Target, preprotein translocase SecA from Echinimonadaceae: MKINLCPCGSNLKTKDCCAAIHLSAKLARHPEQLMRARYTAHATKNVAFILASWHPSTRPEDSAAIQQWNDECTWLALNVAQSRKLGSKGLVEFVALYRQGGQLKQHHEVANFKFEKGQWWYVDRTD

Starting design, a minibinder of 63 residues: VPKRIGTTVYTPEQERAIVALRDLSERLHAAGRPPRADPEFRRIARRMKRLRVSPHIAEAFAN

Computed backbone of the complex, before any changes:
């Protein structure tokens, strides 16, 4: 019997966690929840959600690079280092472990989010 | 210029420790045993720290 726990590491079933947000992004009440849903979308090759949850002002016009990265990568683990919400602005720092081309790699990002039109959006990353 | 956060590619020694911790975490979860309390889990996590692997990786396996 397989346990369908969410890839994001919440210890909830995927259907009660990130998959619900994939169906309705406004269910993410905190930027961390949206970030976890975007991680899970990368892990499950859901490019549509990655683009749909991207703020229009920063959304890439072409999904080819995202598709290629998702095809090349297997995501293994996620840890959220910090998350903050200040009014309509959000910040989430996370570290993800993945394998690409046989190499084990770490992705470390500080991601900016904005609450607008009733939902959270991924904007860009802080350098 | 803002500081860039990015990609780290692990050395073979780092990778061996990370894989060992992941495999142990999977066995502990399957046995219903919490990784944070396990002496071997803690030992490997300390070795990963000495090898300069981000502590966030060990935390991901501890949940």
């Amino acid at each position: 019997m397989k346990i369908n726990l969410c890839p994001c590491g919440s210890n909830l079933k995927t259907k009660d966690c990130c998959a619900a947000i994939h169906l309705s992004a406004k269910l993410a009440r905190h930027p961390e929840q949206l970030m976890r849903a975007r991680y899970t979308a990368h892990a499950t090759k859901n490019v549509a959600f990655i683009l749909a949850s991207w703020h229009p002002s920063t959304r890439p016009e072409d999904s080819a690079a995202i598709q290629q990265w998702n095809d090349e990568c297997t995501w293994l683990a996620l840890n959220v280092a910090q998350s903050r919400k200040l009014g309509s602005k959000g910040l989430v720092e996370f570290v993800a472990l993945y394998r690409q081309g046989g190499q084990l790699k770490q992705h470390h990002e500080v991601a900016n989010f904005k609450f607008e039109k009733g939902q959270w959006w991924y904007v860009d990353r802080t350098d | 210029v803002p500081k860039r956060i990015g990609t780290t590619v692990y050395t073979p020694e780092q990778e061996r420790a990370i894989v060992a911790l992941r495999d142990l975490s999977e066995r502990l979860h399957a046995a219903g045993r919490p990784p944070r309390a396990d002496p071997e889990f803690r030992r490997i996590a300390r070795r990963m720290k000495r090898l300069r692997v981000s502590p966030h990786i060990a935390e991901a396996f501890a949940n």

The site lies mostly on the target's strands. Binder Gly6, Thr8 and Tyr10 form backbone hydrogen bonds with target His108, Gln106 and Leu104. Binder Tyr10, Ile18, Ile57 and Phe61 gather around target Leu97, with a salt bridge from binder Glu15 to target Arg99 and a hydrogen bond from binder His56 to target Asn79 nearby.

All structures and outcomes here are computed predictions of interface quality, and none has been tested experimentally. Each variant is made from, and compared with, the reference: the best design so far, initially the starting one.

Y10D is predicted to be severely damaging. Binder Tyr10, in the loop after the strand, rests against target Leu97, Leu104, Lys105 and Gln106 and hydrogen bonds to Gln106. With aspartate there, the binder cannot be placed reliably. A short, charged side chain is probably a poor cover for the two leucines.

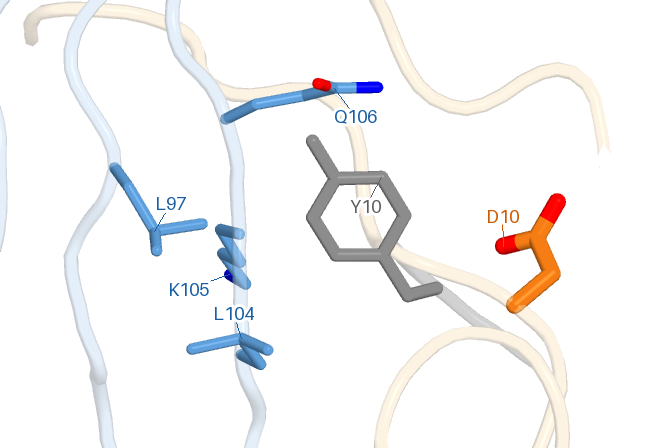
Y10D, with the old side chain in gray, the new one in orange, and target Leu97, Leu104, Lys105 and Gln106 in blue. In every panel, a dashed line is a polar contact in that particular model; the text counts only contacts that most of the models share.

Together, T7N and S54D are predicted to be damaging. On the binder's strand, Asn7 trades threonine's contact with target Lys105 for hydrogen bonds to target Tyr98 and His107. Binder loop residue Asp54 hydrogen bonds to target Gln106, which serine only grazed, while binder His56 loses its packing against target Asn79. The added bonds may not repay the cost of taking polar groups out of water, though neither mutation can be blamed alone.

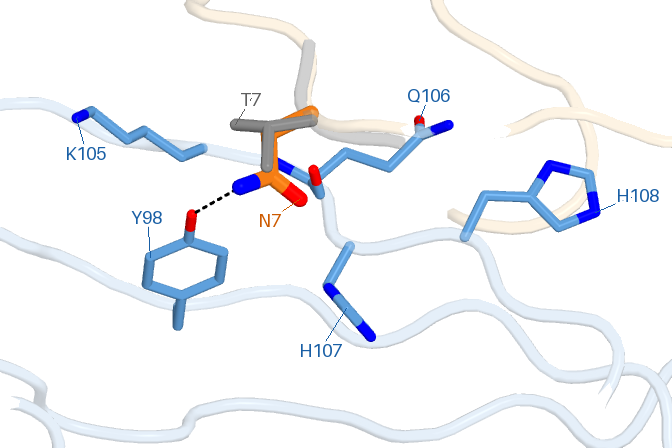
T7N with target Tyr98, Lys105, Gln106, His107 and His108.

For I57V, the predicted effect is damaging. Ile57, in the binder's third helix, sits against target Leu97, whereas valine only brushes target Val95, Leu97 and Gln106. Losing one carbon probably loosens this nonpolar packing.

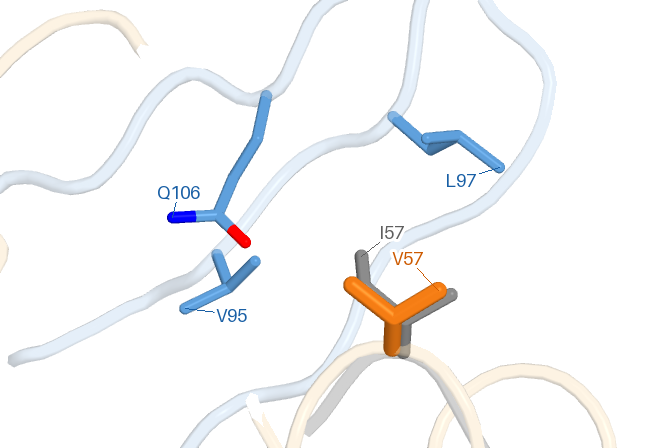
I57V beside target Val95, Leu97 and Gln106.

The mutation I18M is predicted to be strongly damaging. Ile18 reaches from the binder's first helix to target Leu97 and Leu104, and the methionine variant has no dependable bound arrangement. Since both side chains are hydrophobic, shape seems to matter: a long, flexible chain may not fill the space as branched isoleucine does.

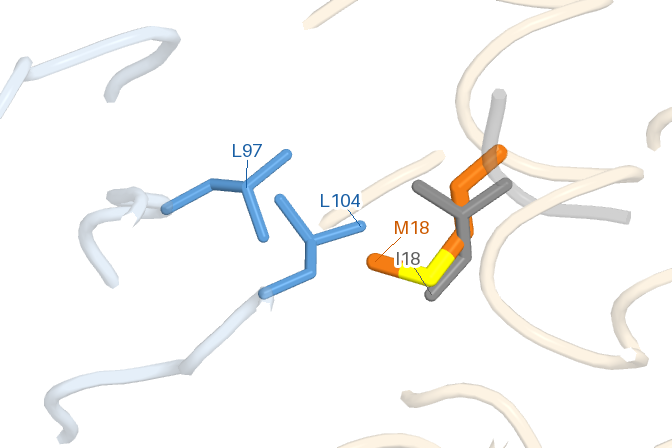
I18M beside target Leu97 and Leu104.

E15K, a charge reversal in the binder's first helix, is predicted to be highly damaging. Lysine keeps the contact with target Leu104, but glutamate's salt bridge to target Arg99 gives way to two positive charges close together. Turning attraction into repulsion is the likely cause.

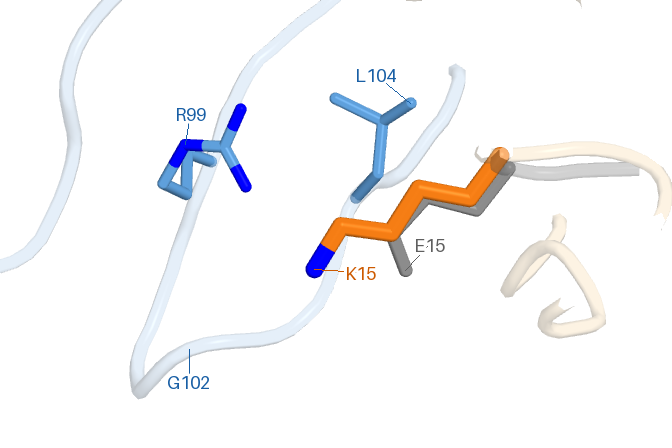
E15K with target Arg99, Gly102 and Leu104.

The variant carrying G6N and R22Y is predicted to be tolerated, with no clear gain, so the reference stays. Binder loop position 6 loses its backbone hydrogen bond to target His108. In the first helix, Tyr22 removes a positive charge near target Arg99 and lies against target Leu76. The binder's third helix gains contacts, while its Val9, Tyr10 and Ile18 lose some. Gains and losses may cancel, but the separate effects are unknown.

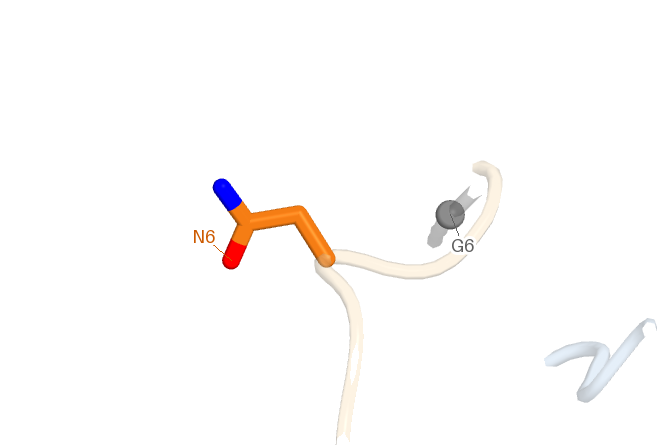
G6N, with the old binder laid onto the new pose and no target residue near enough to draw.

F61L is predicted to be advantageous, and the variant becomes the reference. In the binder's third helix, Phe61 presses on target Ala77 and Leu97, which leucine hardly reaches. Elsewhere, binder Arg22, Ile57 and Glu59 gain contacts with target Leu76, Gln106 and Asn79, respectively. Binder Tyr10 loses its backbone bond to target Leu104, and binder His56 its packing against target Asn79. A smaller nonpolar side chain may let the helices settle better against the target.

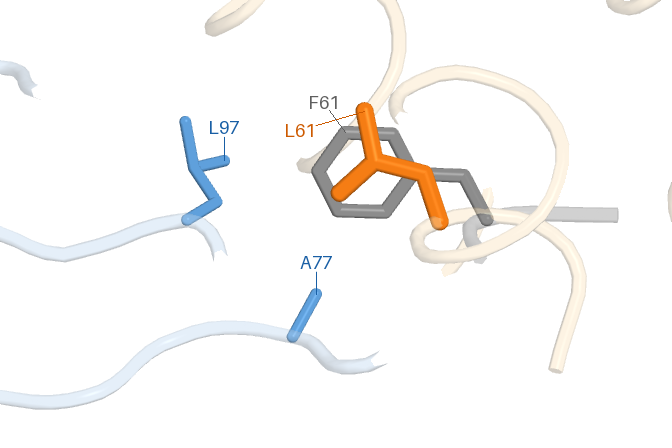
F61L beside target Ala77 and Leu97.

Combining I5R with Y10S is predicted to be very damaging. Binder loop residue Ile5 touches target Glu109 and Val110 in the reference; Arg5 instead makes a backbone hydrogen bond to target His107 and lies near the like charge of target Arg125. Ser10 keeps none of tyrosine's contacts. The binder shifts, and its Gly6 and Thr8 lose their backbone bonds to the target. Both charge repulsion and lost nonpolar cover could contribute.

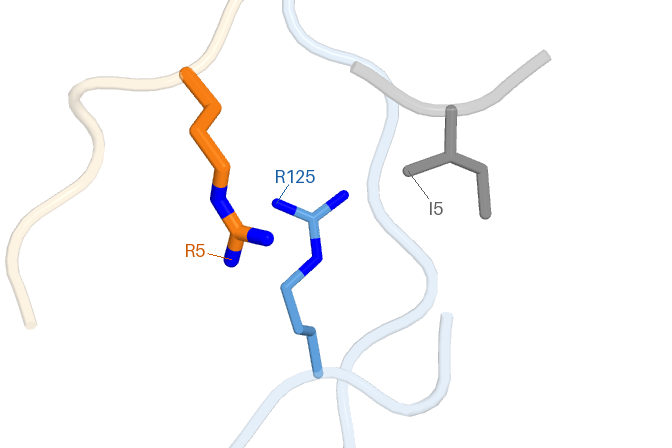
I5R and target Arg125, with the old binder laid onto the new pose.

With I5L, the prediction is advantageous, and the mutation joins F61L in the reference. Leucine lies against target His108 and Glu109, where isoleucine met Glu109 and Val110. Its different branching may suit the surface around His108, although so small a change in contacts does not fully explain the gain.

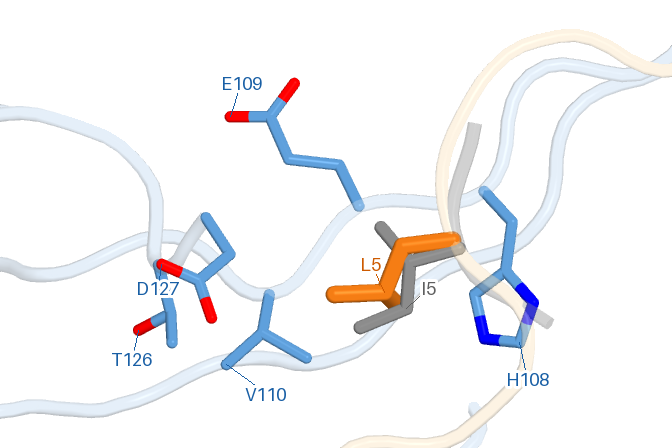
I5L with target His108, Glu109, Val110, Thr126 and Asp127.

M48L, in the binder's second helix, is predicted to be tolerated, making no real difference, and is not carried forward. Neither side chain has a lasting contact with the target, which probably explains the indifference. Binder Ile57 loses a contact with target Val95 at no evident cost.

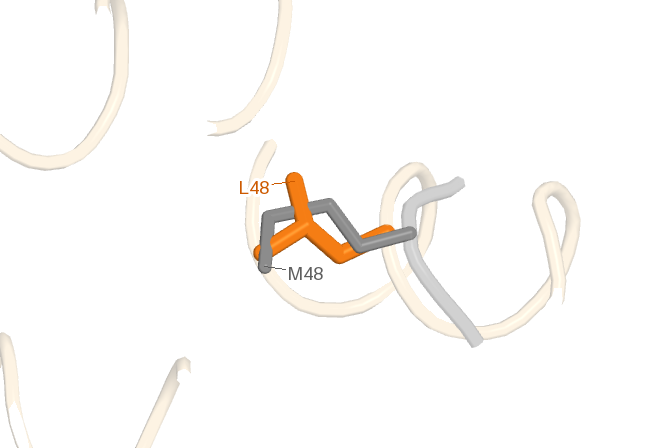
M48L, with no target residue near enough to draw.

The pair I18W and R22I is predicted to be severely damaging. In the reference, binder Ile18 meets target Leu97 and Leu104, and binder Arg22 meets target Leu76. The variant yields no trustworthy complex, so its contacts cannot be read. Tryptophan may be too bulky for position 18, consistent with the sensitivity to shape suggested by I18M, but this variant does not separate the two mutations.

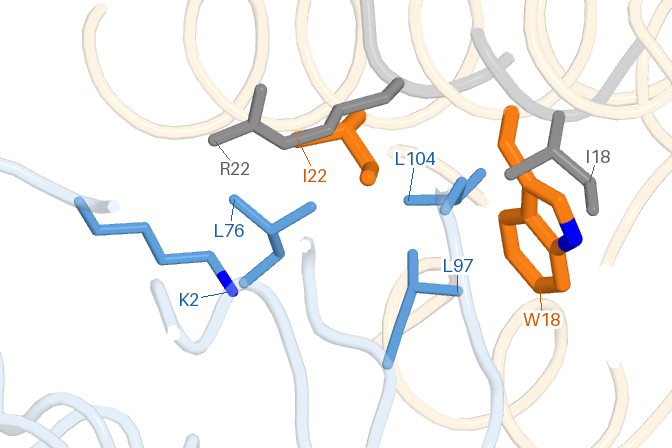
I18W and R22I with target Lys2, Leu76, Leu97 and Leu104.

R22A is predicted to be neutral, leaving the reference unchanged. Alanine gives up arginine's contact with target Leu76 and makes no steady one of its own. That contact appears dispensable, which points suspicion toward tryptophan in the preceding variant without clearing isoleucine.

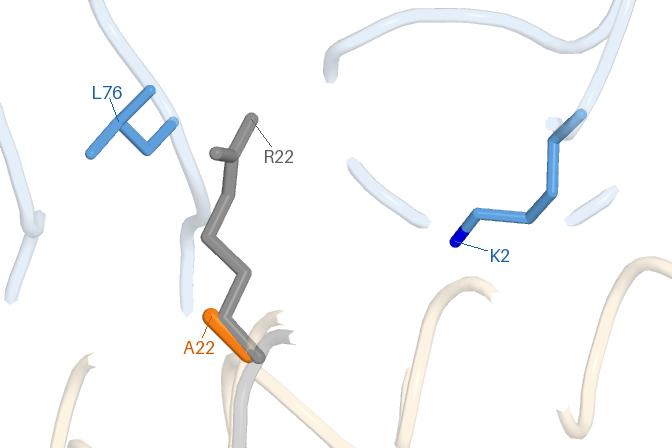
R22A near target Lys2 and Leu76.

Y10L is predicted to be tolerated, about level with the reference, and is not kept. Leucine still touches target Leu104, Lys105 and Gln106 and restores the backbone bond to Leu104, but it loses the contact with Leu97 and the hydrogen bond to Gln106. Binder Thr7 and Ser54 gain contacts, while binder Thr8, Arg22 and Asn63 lose some. Set beside aspartate and serine, leucine suggests that position 10 needs nonpolar bulk, though not necessarily a ring.

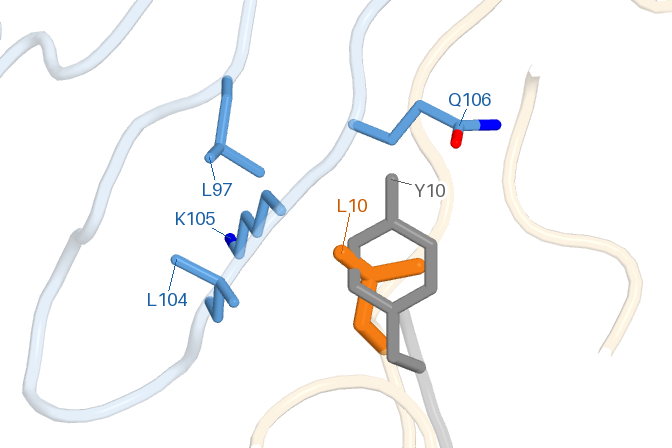
Y10L among target Leu97, Leu104, Lys105 and Gln106.

R4K with Y10F is predicted to be advantageous, and both mutations enter the reference. Binder loop position 4 keeps its backbone hydrogen bond to target His108. Phe10 retains the packing against target Leu97, Leu104, Lys105 and Gln106, without tyrosine's hydrogen bond to Gln106. A ring lacking the hydroxyl may be easier to bury beside the leucines, but neither mutation is tested alone, so the credit belongs to the pair.

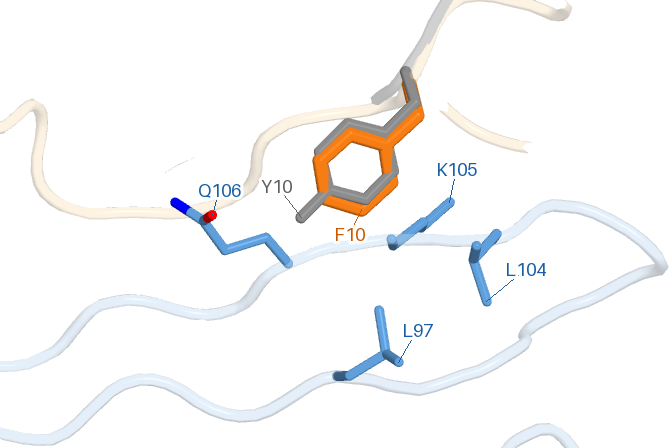
Y10F among target Leu97, Leu104, Lys105 and Gln106.

The prediction for L61Q is strongly damaging. Glutamine sits against target Ala77, whereas leucine only skims Ala77 and Leu97. Binder Leu5 and Val9 gain contacts, but binder His56 loses its hydrogen bond to target Asn79 and its contact with Ala81, and binder Thr8 no longer packs against target Gln106. A polar amide beside this nonpolar patch probably unsettles the third helix.

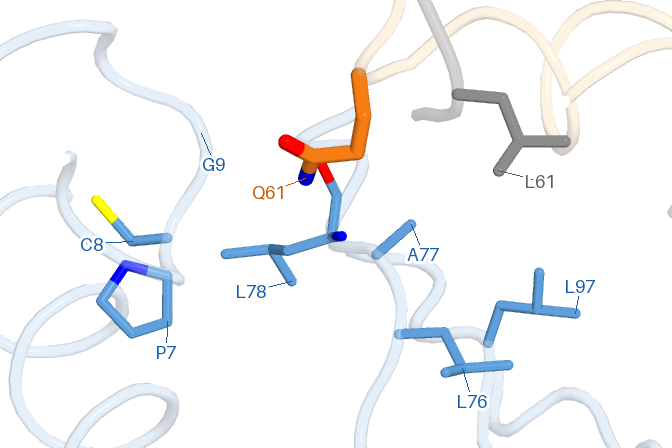
L61Q with nearby target residues, including Leu76, Ala77, Leu78 and Leu97.

K4Q is predicted to be tolerated, without benefit, so the reference keeps lysine. Binder position 4 loses its backbone hydrogen bond to target His108, and binder Lys3 also loses contact with that histidine. These contacts near the start of the binder chain seem to contribute little.

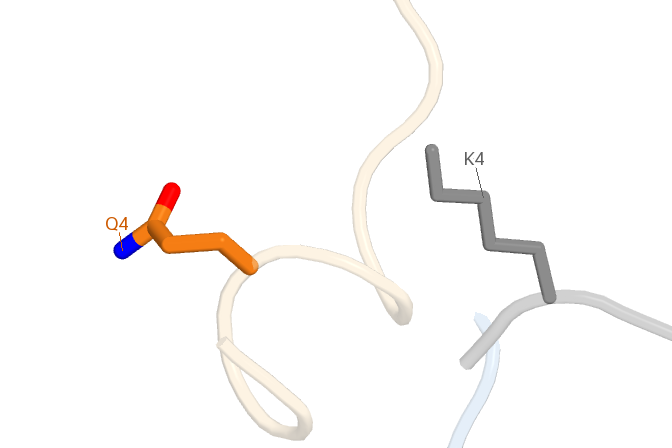
K4Q, with the old binder laid onto the new pose and no target residue near enough to draw.

The best design carries R4K, I5L, Y10F and F61L, and its confidently modelled interface is predicted to be far better than the starting one.

Its sequence: VPKKLGTTVFTPEQERAIVALRDLSERLHAAGRPPRADPEFRRIARRMKRLRVSPHIAEALAN

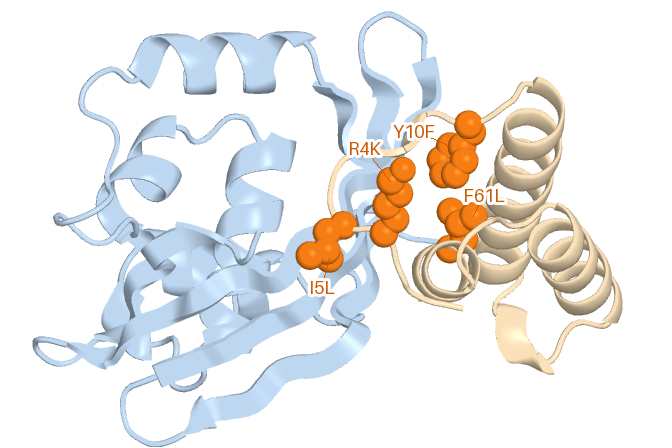
The whole final complex, with the target in pale blue, the binder in pale orange, and side chains that differ from the start as orange spheres.

The predictions favor a binder that pairs with the target's strand and covers the nonpolar patch around target Leu97 and Leu104. Binder Gly6 and Thr8 supply backbone bonds to target His108 and Gln106, with leucine preferred over isoleucine at neighboring binder position 5. Over the patch, the binder does best with a sizeable hydrophobic residue at 10 (phenylalanine in the best design), isoleucine at 18 and 57, and leucine rather than phenylalanine or glutamine at 61. At the rim, the favored design keeps Glu15 opposite target Arg99 and His56 bonded to target Asn79.

Binder positions 4, 22 and 48 accept some change. The predictions argue against small polar or charged residues at 10, a positive charge at 15, a differently shaped side chain at 18 and a shorter one at 57, and they do not reward added hydrogen bonds for their own sake.